# Substitutions in a minibinder against a Flavobacteriaceae heavy-metal-associated domain-containing protein

Target sequence: MSFLSENVIPGNYGKKFTTDAKHPDEFKQIEENLMKLDGVKDVMFENGSKPTVFVIHTNKVVTVKAIEDKVKELELHAVPTGPFFPLA

Starting binder sequence: HHLRRLLRKEIVKLIRKLIKLAKKEVKDKGKRKIMIAILKLLKKVFKTEKDVEDYKLAIMILENEIKQYKKDKKIVKALKKIIKVVRKLIAAH

Backbone model:
Amino acid sequence: MSFLSENVIPGNYGKKFTTDAKHPDEFKQIEENLMKLDGVKDVMFENGSKPTVFVIHTNKVVTVKAIEDKVKELELHAVPTGPFFPLA
Amino acid sequence: HHLRRLLRKEIVKLIRKLIKLAKKEVKDKGKRKIMIAILKLLKKVFKTEKDVEDYKLAIMILENEIKQYKKDKKIVKALKKIIKVVRKLIAAH
């Protein structure tokens, strides 16, 4: 993947992350904190995945670092997995 | 190679100017922080030798920023100027 594709998510794209979050309360905290970022449209957790996976949908350009930092504020970690993908 | 290096230097200069403009023009702290982070990543692309795929992605990202900031004529003008030079850089490949 190119440098920009690893570090930036364009508007109207999705990207998956893994996280060390394990409990529904942590999922909710991550969702709420990420929704504070300008350009994050939705945060969706996948049922039963181990490690826990969430998907972000964007409506503006967002950096991967901004997402990682928001999760880190909660003393949790997010790691990007796979390329960003277009939304219909 | 000399033309490519000159074009990259111009792009970096224009990005630095836009960072200063964004600090002055973008009042929302959250939007300003994200925009500056994006611009710093773009600057890194042009300070080093990257492949054409990153230059094409840079144009897509800059076009996204134009849509977001379309009511700010100064920011749009600066973004369009950067895109113009990035297109010249791609054409030199």

The target is a heavy-metal-associated domain-containing protein from Flavobacteriaceae, possibly a single domain of it. The site combines a largely hydrophobic N-terminal stretch (target Ser2 to Tyr13) with loops bearing target Asp38, Lys60 to Thr63, and Phe84. The 93-residue binder faces this surface with helices 2 and 3. All structures and outcomes here are computed and await experimental testing.

Each candidate is made from the running best, initially the starting design, and its substitutions carry forward only if it outperforms that design. Residues belong to the binder unless marked as the target's.

## 1. A37P+A58S+Q68N

A37P+A58S+Q68N underperforms the starting design in silico. On helix 3, Asn68 rests against target Lys60, which Gln68 only grazes, and Ser58 remains at the fringe of target Leu4. Glu53 gains contact with target Ser2. On helix 2, Pro37 loses alanine's faint contact with target Thr63. Proline may disrupt that helix, although its effect cannot be separated from the others.

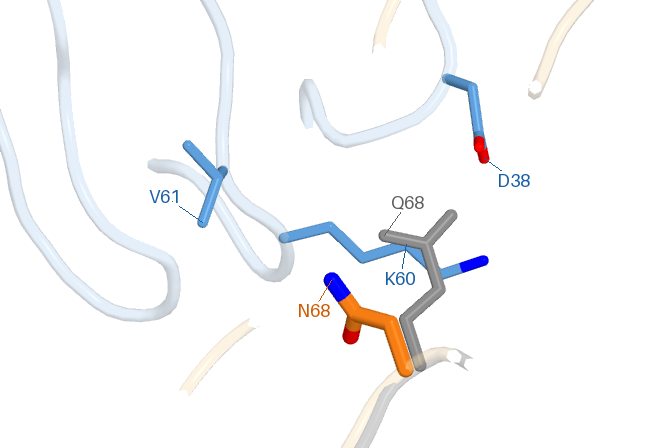
Q68N, with the old side chain in gray, the new one in orange, and target Asp38, Lys60 and Val61 in blue. Each close-up shows one of several predicted models, with close polar atoms joined by dashes; the text counts only contacts that most of the models share.

## 2. K31L

K31L underperforms by a wide margin in silico. Lys31, on helix 2, lies near the similarly charged target Lys60, so a neutral residue might seem helpful, yet the leucine variant cannot be placed reliably on the target. Attraction to nearby target Asp38 may outweigh that repulsion.

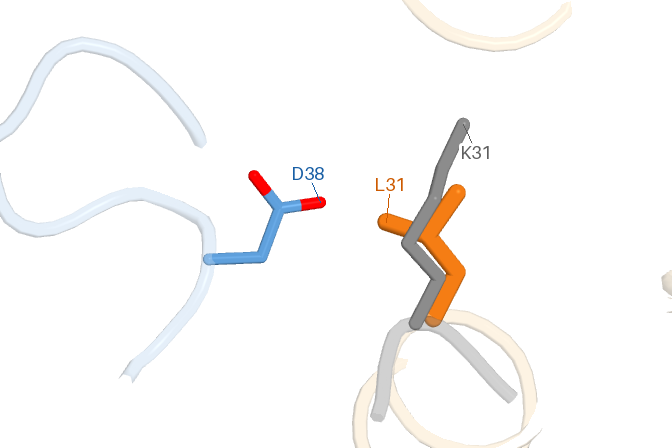
K31L beside target Asp38.

## 3. L41S

With L41S, the binder severely underperforms in silico. Leu41 on helix 2 lies against target Phe3 and Asn7, whereas serine yields no dependable binding arrangement. A small polar side chain probably cannot supply the nonpolar surface that this patch needs.

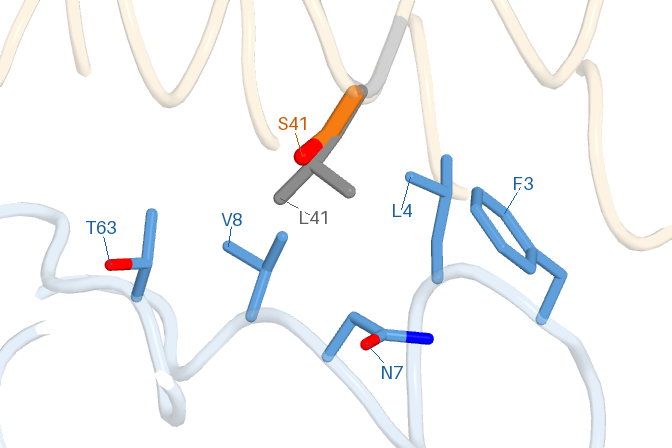
L41S superimposed on the earlier pose, with target Phe3, Asn7 and Val8.

## 4. L42A

L42A underperforms the running best in silico. Leu42 on helix 2 packs against target Leu4, which alanine scarcely reaches. Both side chains are nonpolar, so the cost likely comes from lost volume and looser packing around the target leucine.

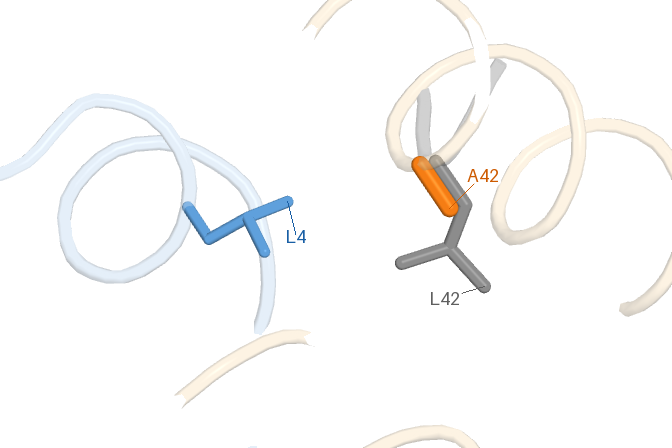
L42A next to target Leu4.

## 5. K31R

K31R outperforms the starting design in silico and becomes the running best. Where lysine simply sits near target Lys60, arginine packs against it, forms a salt bridge with target Asp38, and hydrogen-bonds to the backbone of target Asp38 and Val61. Its longer reach and broad guanidinium group plausibly let it tie these loops together. Elsewhere, Lys50 now meets target Phe3, and Glu65 meets target Val61.

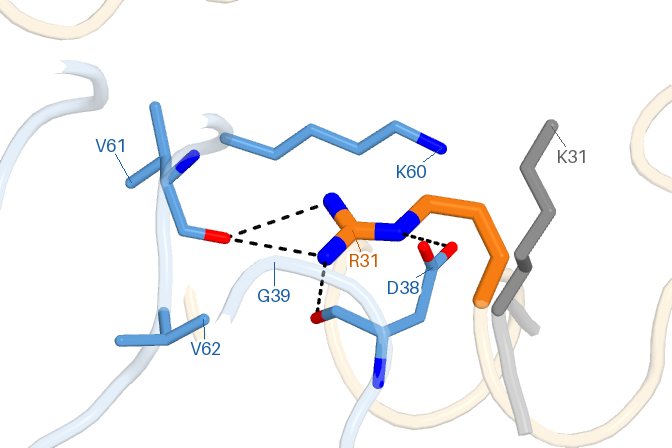
K31R among target Asp38, Lys60 and Val61.

## 6. A37R+L41R+L42N

In silico, A37R+L41R+L42N greatly underperforms the running best. Beforehand, Ala37 skims target Thr63, Leu41 covers target Phe3, Asn7, Val8 and Thr63, and Leu42 meets target Leu4. Afterwards, no trustworthy complex emerges. Charged and polar groups are probably costly to bury on this face of helix 2, though no single substitution can be blamed.

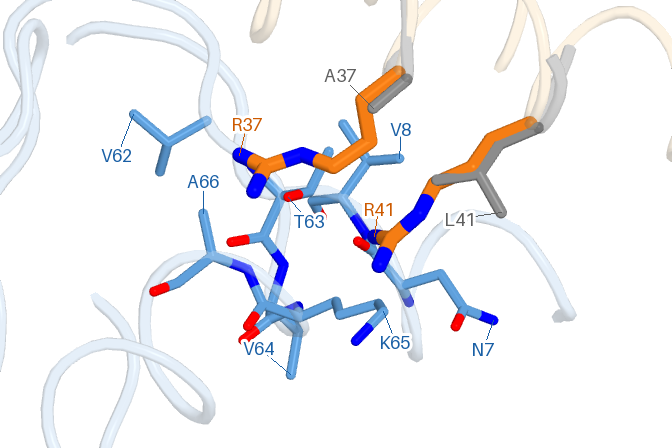
L41R and A37R overlaid on the earlier pose, near target Asn7, Val8 and Thr63.

## 7. K44Y+D54A+I61Y

K44Y+D54A+I61Y underperforms heavily in silico. In the running best, Lys44 leans on target Phe3, Asp54 hydrogen-bonds to target Ser2 and the backbone of target Phe3 and Leu4, and Ile61 contacts target Leu4 and Val8. The candidate's placement is uncertain. Alanine cannot form those side-chain hydrogen bonds and the tyrosines may crowd the interface, so several causes are possible.

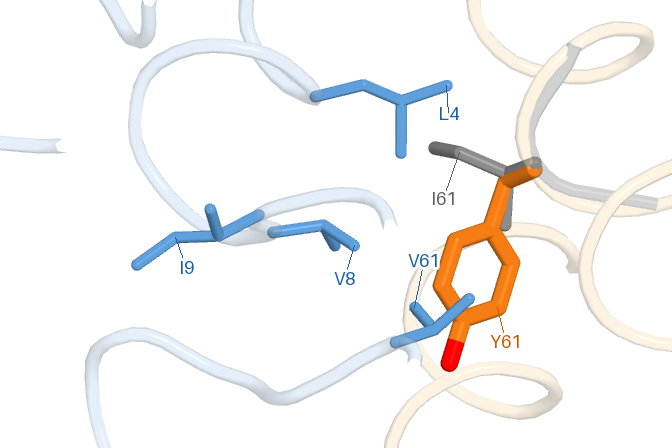
I61Y mapped onto the earlier pose, with target Leu4, Val8 and Val61.

## 8. I61V

The I61V candidate underperforms in silico. Ile61 on helix 3 reaches target Leu4 and Val8, while the shorter valine contacts the target's own Val61 instead. Lys50 also parts from target Phe3, and Glu65 from target Val61. Isoleucine's extra carbon appears to help fill the space against the target's N-terminal stretch.

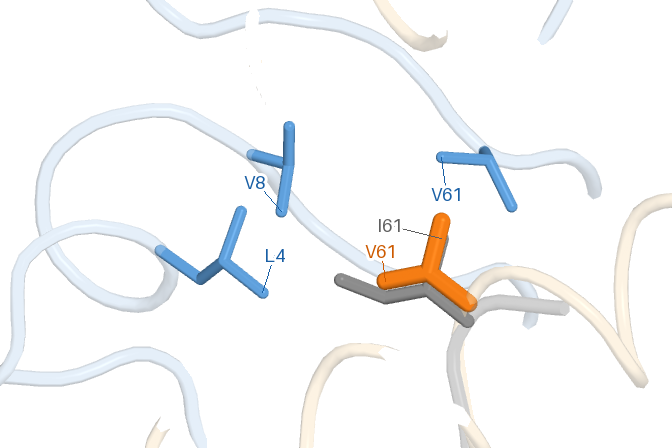
Binder substitution I61V with target Leu4, Val8 and Val61.

## 9. I34V

I34V underperforms sharply in silico. Ile34 on helix 2 only brushes target Asp38, Val61 and Val62, and valine retains just the light contact with target Val61. However, Arg31 loses its hydrogen bonds to the target backbone, and Glu65 leaves target Val61. Ile34 may therefore matter mainly by holding its neighbors in position.

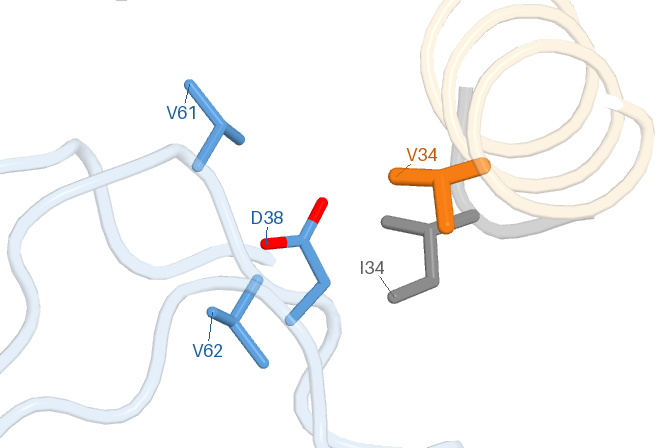
I34V facing target Asp38, Val61 and Val62.

## 10. A58Q

A58Q gives a candidate that greatly underperforms in silico. Ala58 on helix 3 makes marginal contact with target Leu4, and with glutamine the binding geometry is unresolved. The likely explanation is a lack of room: a lightly contacting alanine does not necessarily mark a cavity that can be filled.

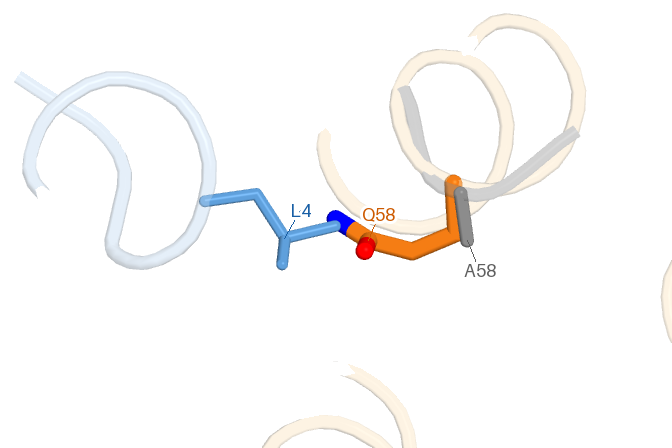
A58Q superimposed on the earlier pose, beside target Leu4.

## 11. K44L

K44L underperforms in silico, and the gap is large. Lysine and leucine at this helix 2 position both lie against target Phe3, while the distant Arg31 loses its hydrogen bond to the backbone of target Asp38. These modest contact changes do not explain the size of the drop.

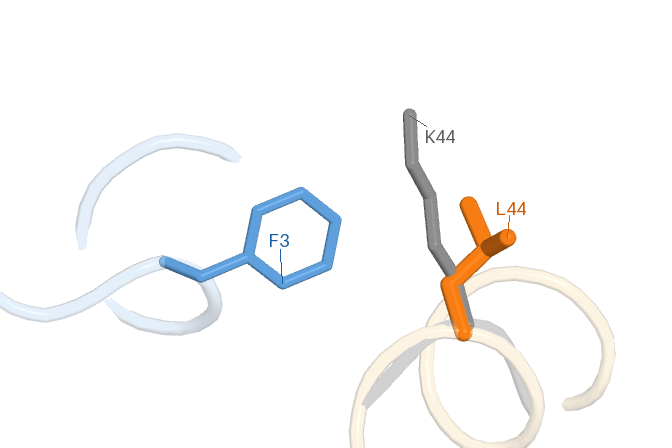
K44L alongside target Phe3.

## 12. I34L+L41A+Q68A

The combination I34L+L41A+Q68A severely underperforms in silico. Leu34 settles against target Val62 and Thr63, but Ala41 only grazes target Phe3, Leu4 and Val8, and Ala68 hardly reaches target Lys60, where Gln68 packs. Arg31 also loses its hydrogen bonds to the target backbone. The added packing seems unable to offset these losses, whose separate costs are unknown.

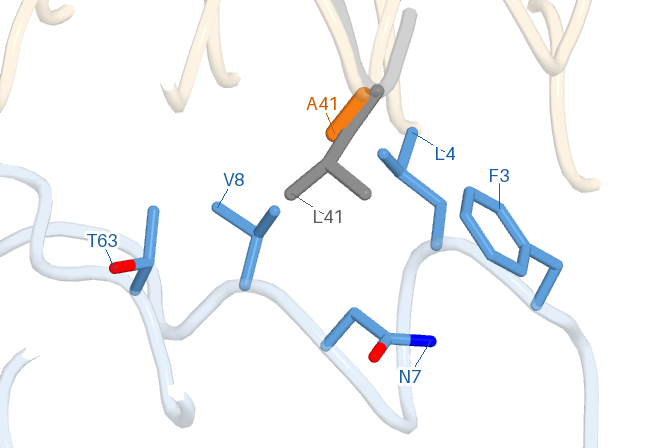
L41A with target Phe3, Leu4, Asn7, Val8 and Thr63.

## 13. L41I

L41I performs about level with the running best in silico and is not retained. Isoleucine keeps leucine's contacts with target Asn7, Val8 and Thr63 but releases target Phe3. Glu49 picks up that ring as Lys50 and Asp54 cease packing against it. Compared with serine, this suggests that hydrophobic bulk matters more at position 41 than exact branching.

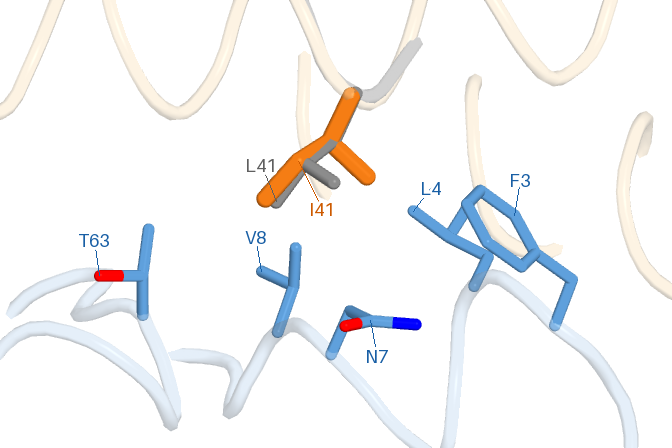
L41I amid target Phe3, Asn7, Val8 and Thr63.

## 14. R31H

In silico, R31H underperforms the running best. Histidine touches and hydrogen-bonds to target Asp38, but lacks arginine's salt bridge, its bonds to the target backbone and its packing against target Lys60. A shorter, mostly neutral side chain apparently spans these loops less well.

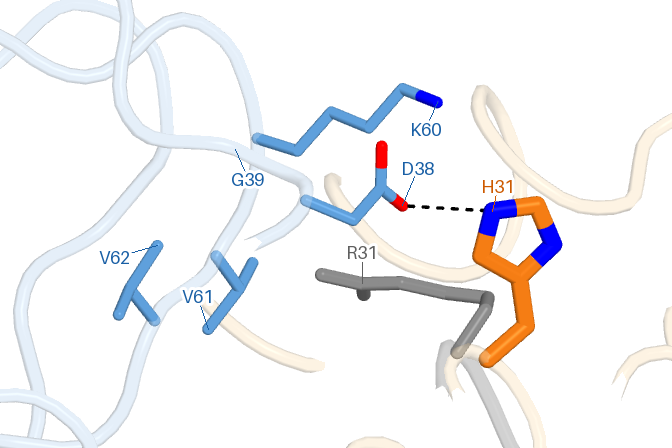
R31H near target Asp38, Lys60 and Val61.

## 15. I34N+D54S+L57F

I34N+D54S+L57F underperforms by a large margin in silico, and the binder adopts a different pose. Asn34 hydrogen-bonds to the backbone of target Gly11, away from the loops that Ile34 skims. Ser54 loses aspartate's hydrogen bonds to the target's N-terminal residues, and Phe57 trades target Leu4 and Ser5 for target Phe3, Pro83 and Phe84. The new contacts apparently compensate poorly, but the shift cannot be assigned to one substitution.

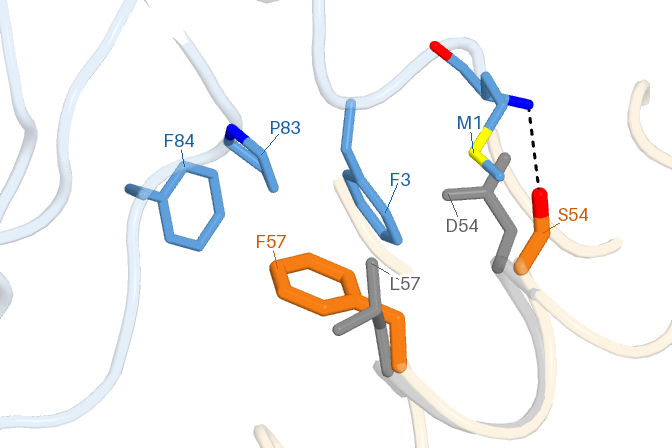
L57F and D54S with target Met1, Phe3, Pro83 and Phe84, the old binder overlaid on the new pose.

## 16. I36V+D54E+Q68E

I36V+D54E+Q68E outperforms the running best in silico, and all three substitutions join K31R. On helix 3, Glu54 preserves hydrogen bonds to target Ser2 and the backbone of target Leu4, and its packing moves to that leucine. Glu68 rests against target Lys60 as glutamine does, possibly adding charge attraction. Position 36 has no persistent target contact either way, and Arg31 loses its bond to the backbone of target Asp38. Which substitution supplies the gain is unresolved.

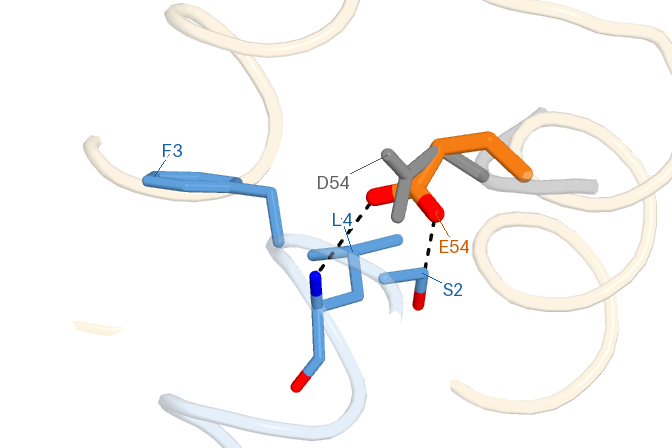
D54E beside target Ser2, Phe3 and Leu4.

## 17. L57A

L57A heavily underperforms the new running best in silico. Leu57 on helix 3 contacts target Phe84, whereas alanine meets target Leu4 instead. Glu54 gains packing with target Ser2 and Phe3, and Asn64 with target Pro10, but these seem a poor exchange for a side chain long enough to cover target Phe84.

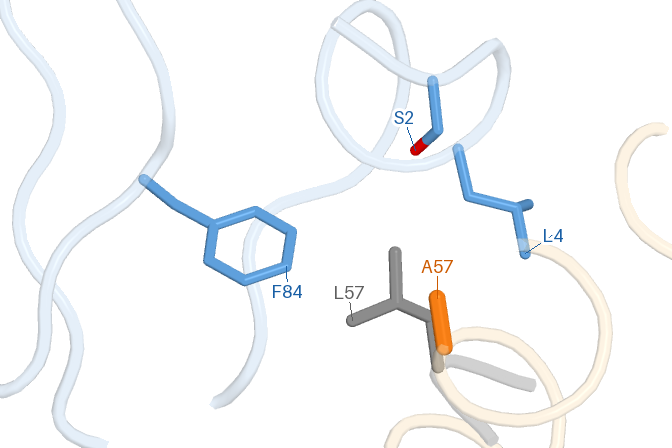
L57A with target Ser2, Leu4 and Phe84.

## 18. E65Y

With E65Y, the binder outperforms the running best in silico, and the substitution is kept. Both side chains at this helix 3 position contact target Val61, but an aromatic ring probably suits that nonpolar residue better than a carboxylate does. Ile34 now packs against target Val62, and Arg31 exchanges its salt bridge with target Asp38 for packing and a backbone hydrogen bond.

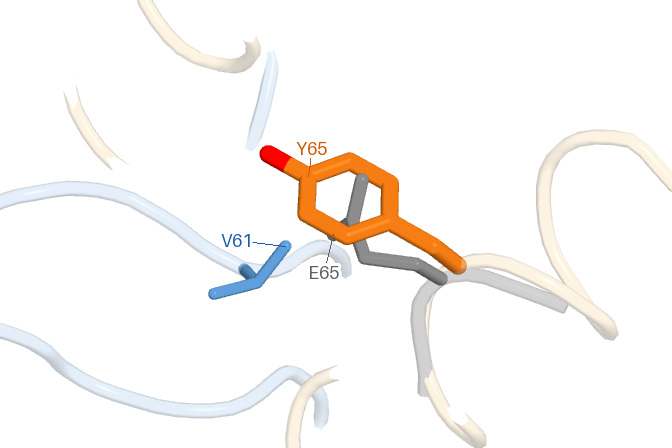
E65Y against target Val61.

## 19. L41Y+V45L+E54R

L41Y+V45L+E54R underperforms sharply in silico. In the running best, Leu41 and Val45 together cover target Phe3, Leu4 and Asn7, while Glu54 hydrogen-bonds to target Ser2 and the adjoining backbone. No reliable pose is found for the candidate. The larger residues may overfill the patch, and arginine cannot replace a carboxylate as a hydrogen-bond acceptor, but these effects are not isolated.

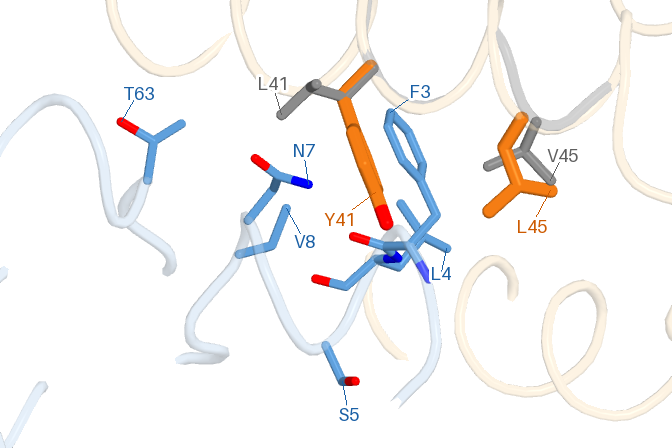
L41Y and V45L placed on the earlier pose, with target Phe3, Leu4 and Asn7.

## The resulting design

The overall best is candidate 18, which carries K31R+I36V+D54E+E65Y+Q68E. It far outperforms the starting design in silico, and its interface is predicted with confidence.

Final binder sequence: HHLRRLLRKEIVKLIRKLIKLAKKEVKDKGRRKIMVAILKLLKKVFKTEKDVEEYKLAIMILENYIKEYKKDKKIVKALKKIIKVVRKLIAAH

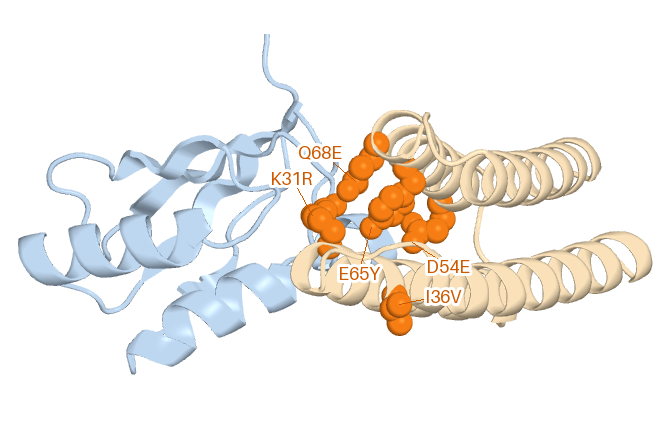
The whole final complex, with the target in pale blue, the binder in pale orange, and side chains that differ from the start as orange spheres.

## What the predictions favor

The predictions favor a closely fitted hydrophobic face over target Phe3, Leu4, Val8 and Phe84. It calls for leucine or isoleucine at binder position 41, leucine at 42 and 57, isoleucine at 61, and a small residue such as alanine at 58. Ile38, Val45 and Met60 also pack at the modelled interface, although none is varied alone.

Around this core, arginine is preferred at position 31, where it reaches the backbone of target Asp38 and Val61, apparently supported by Ile34. Tyrosine is favored over glutamate at 65, and lysine over leucine at 44. An acidic residue at 54 hydrogen-bonds to the target's N-terminal segment, and Glu68 faces target Lys60, though Glu54 and Glu68 are supported only as a group with Val36.

The changes to avoid, by these predictions, are shortening the hydrophobic side chains or Ile34, making the core polar, adding bulk at 58, and removing the positive charge at 31. Every candidate lacking an acid at 54 also fares far worse, though always alongside other substitutions.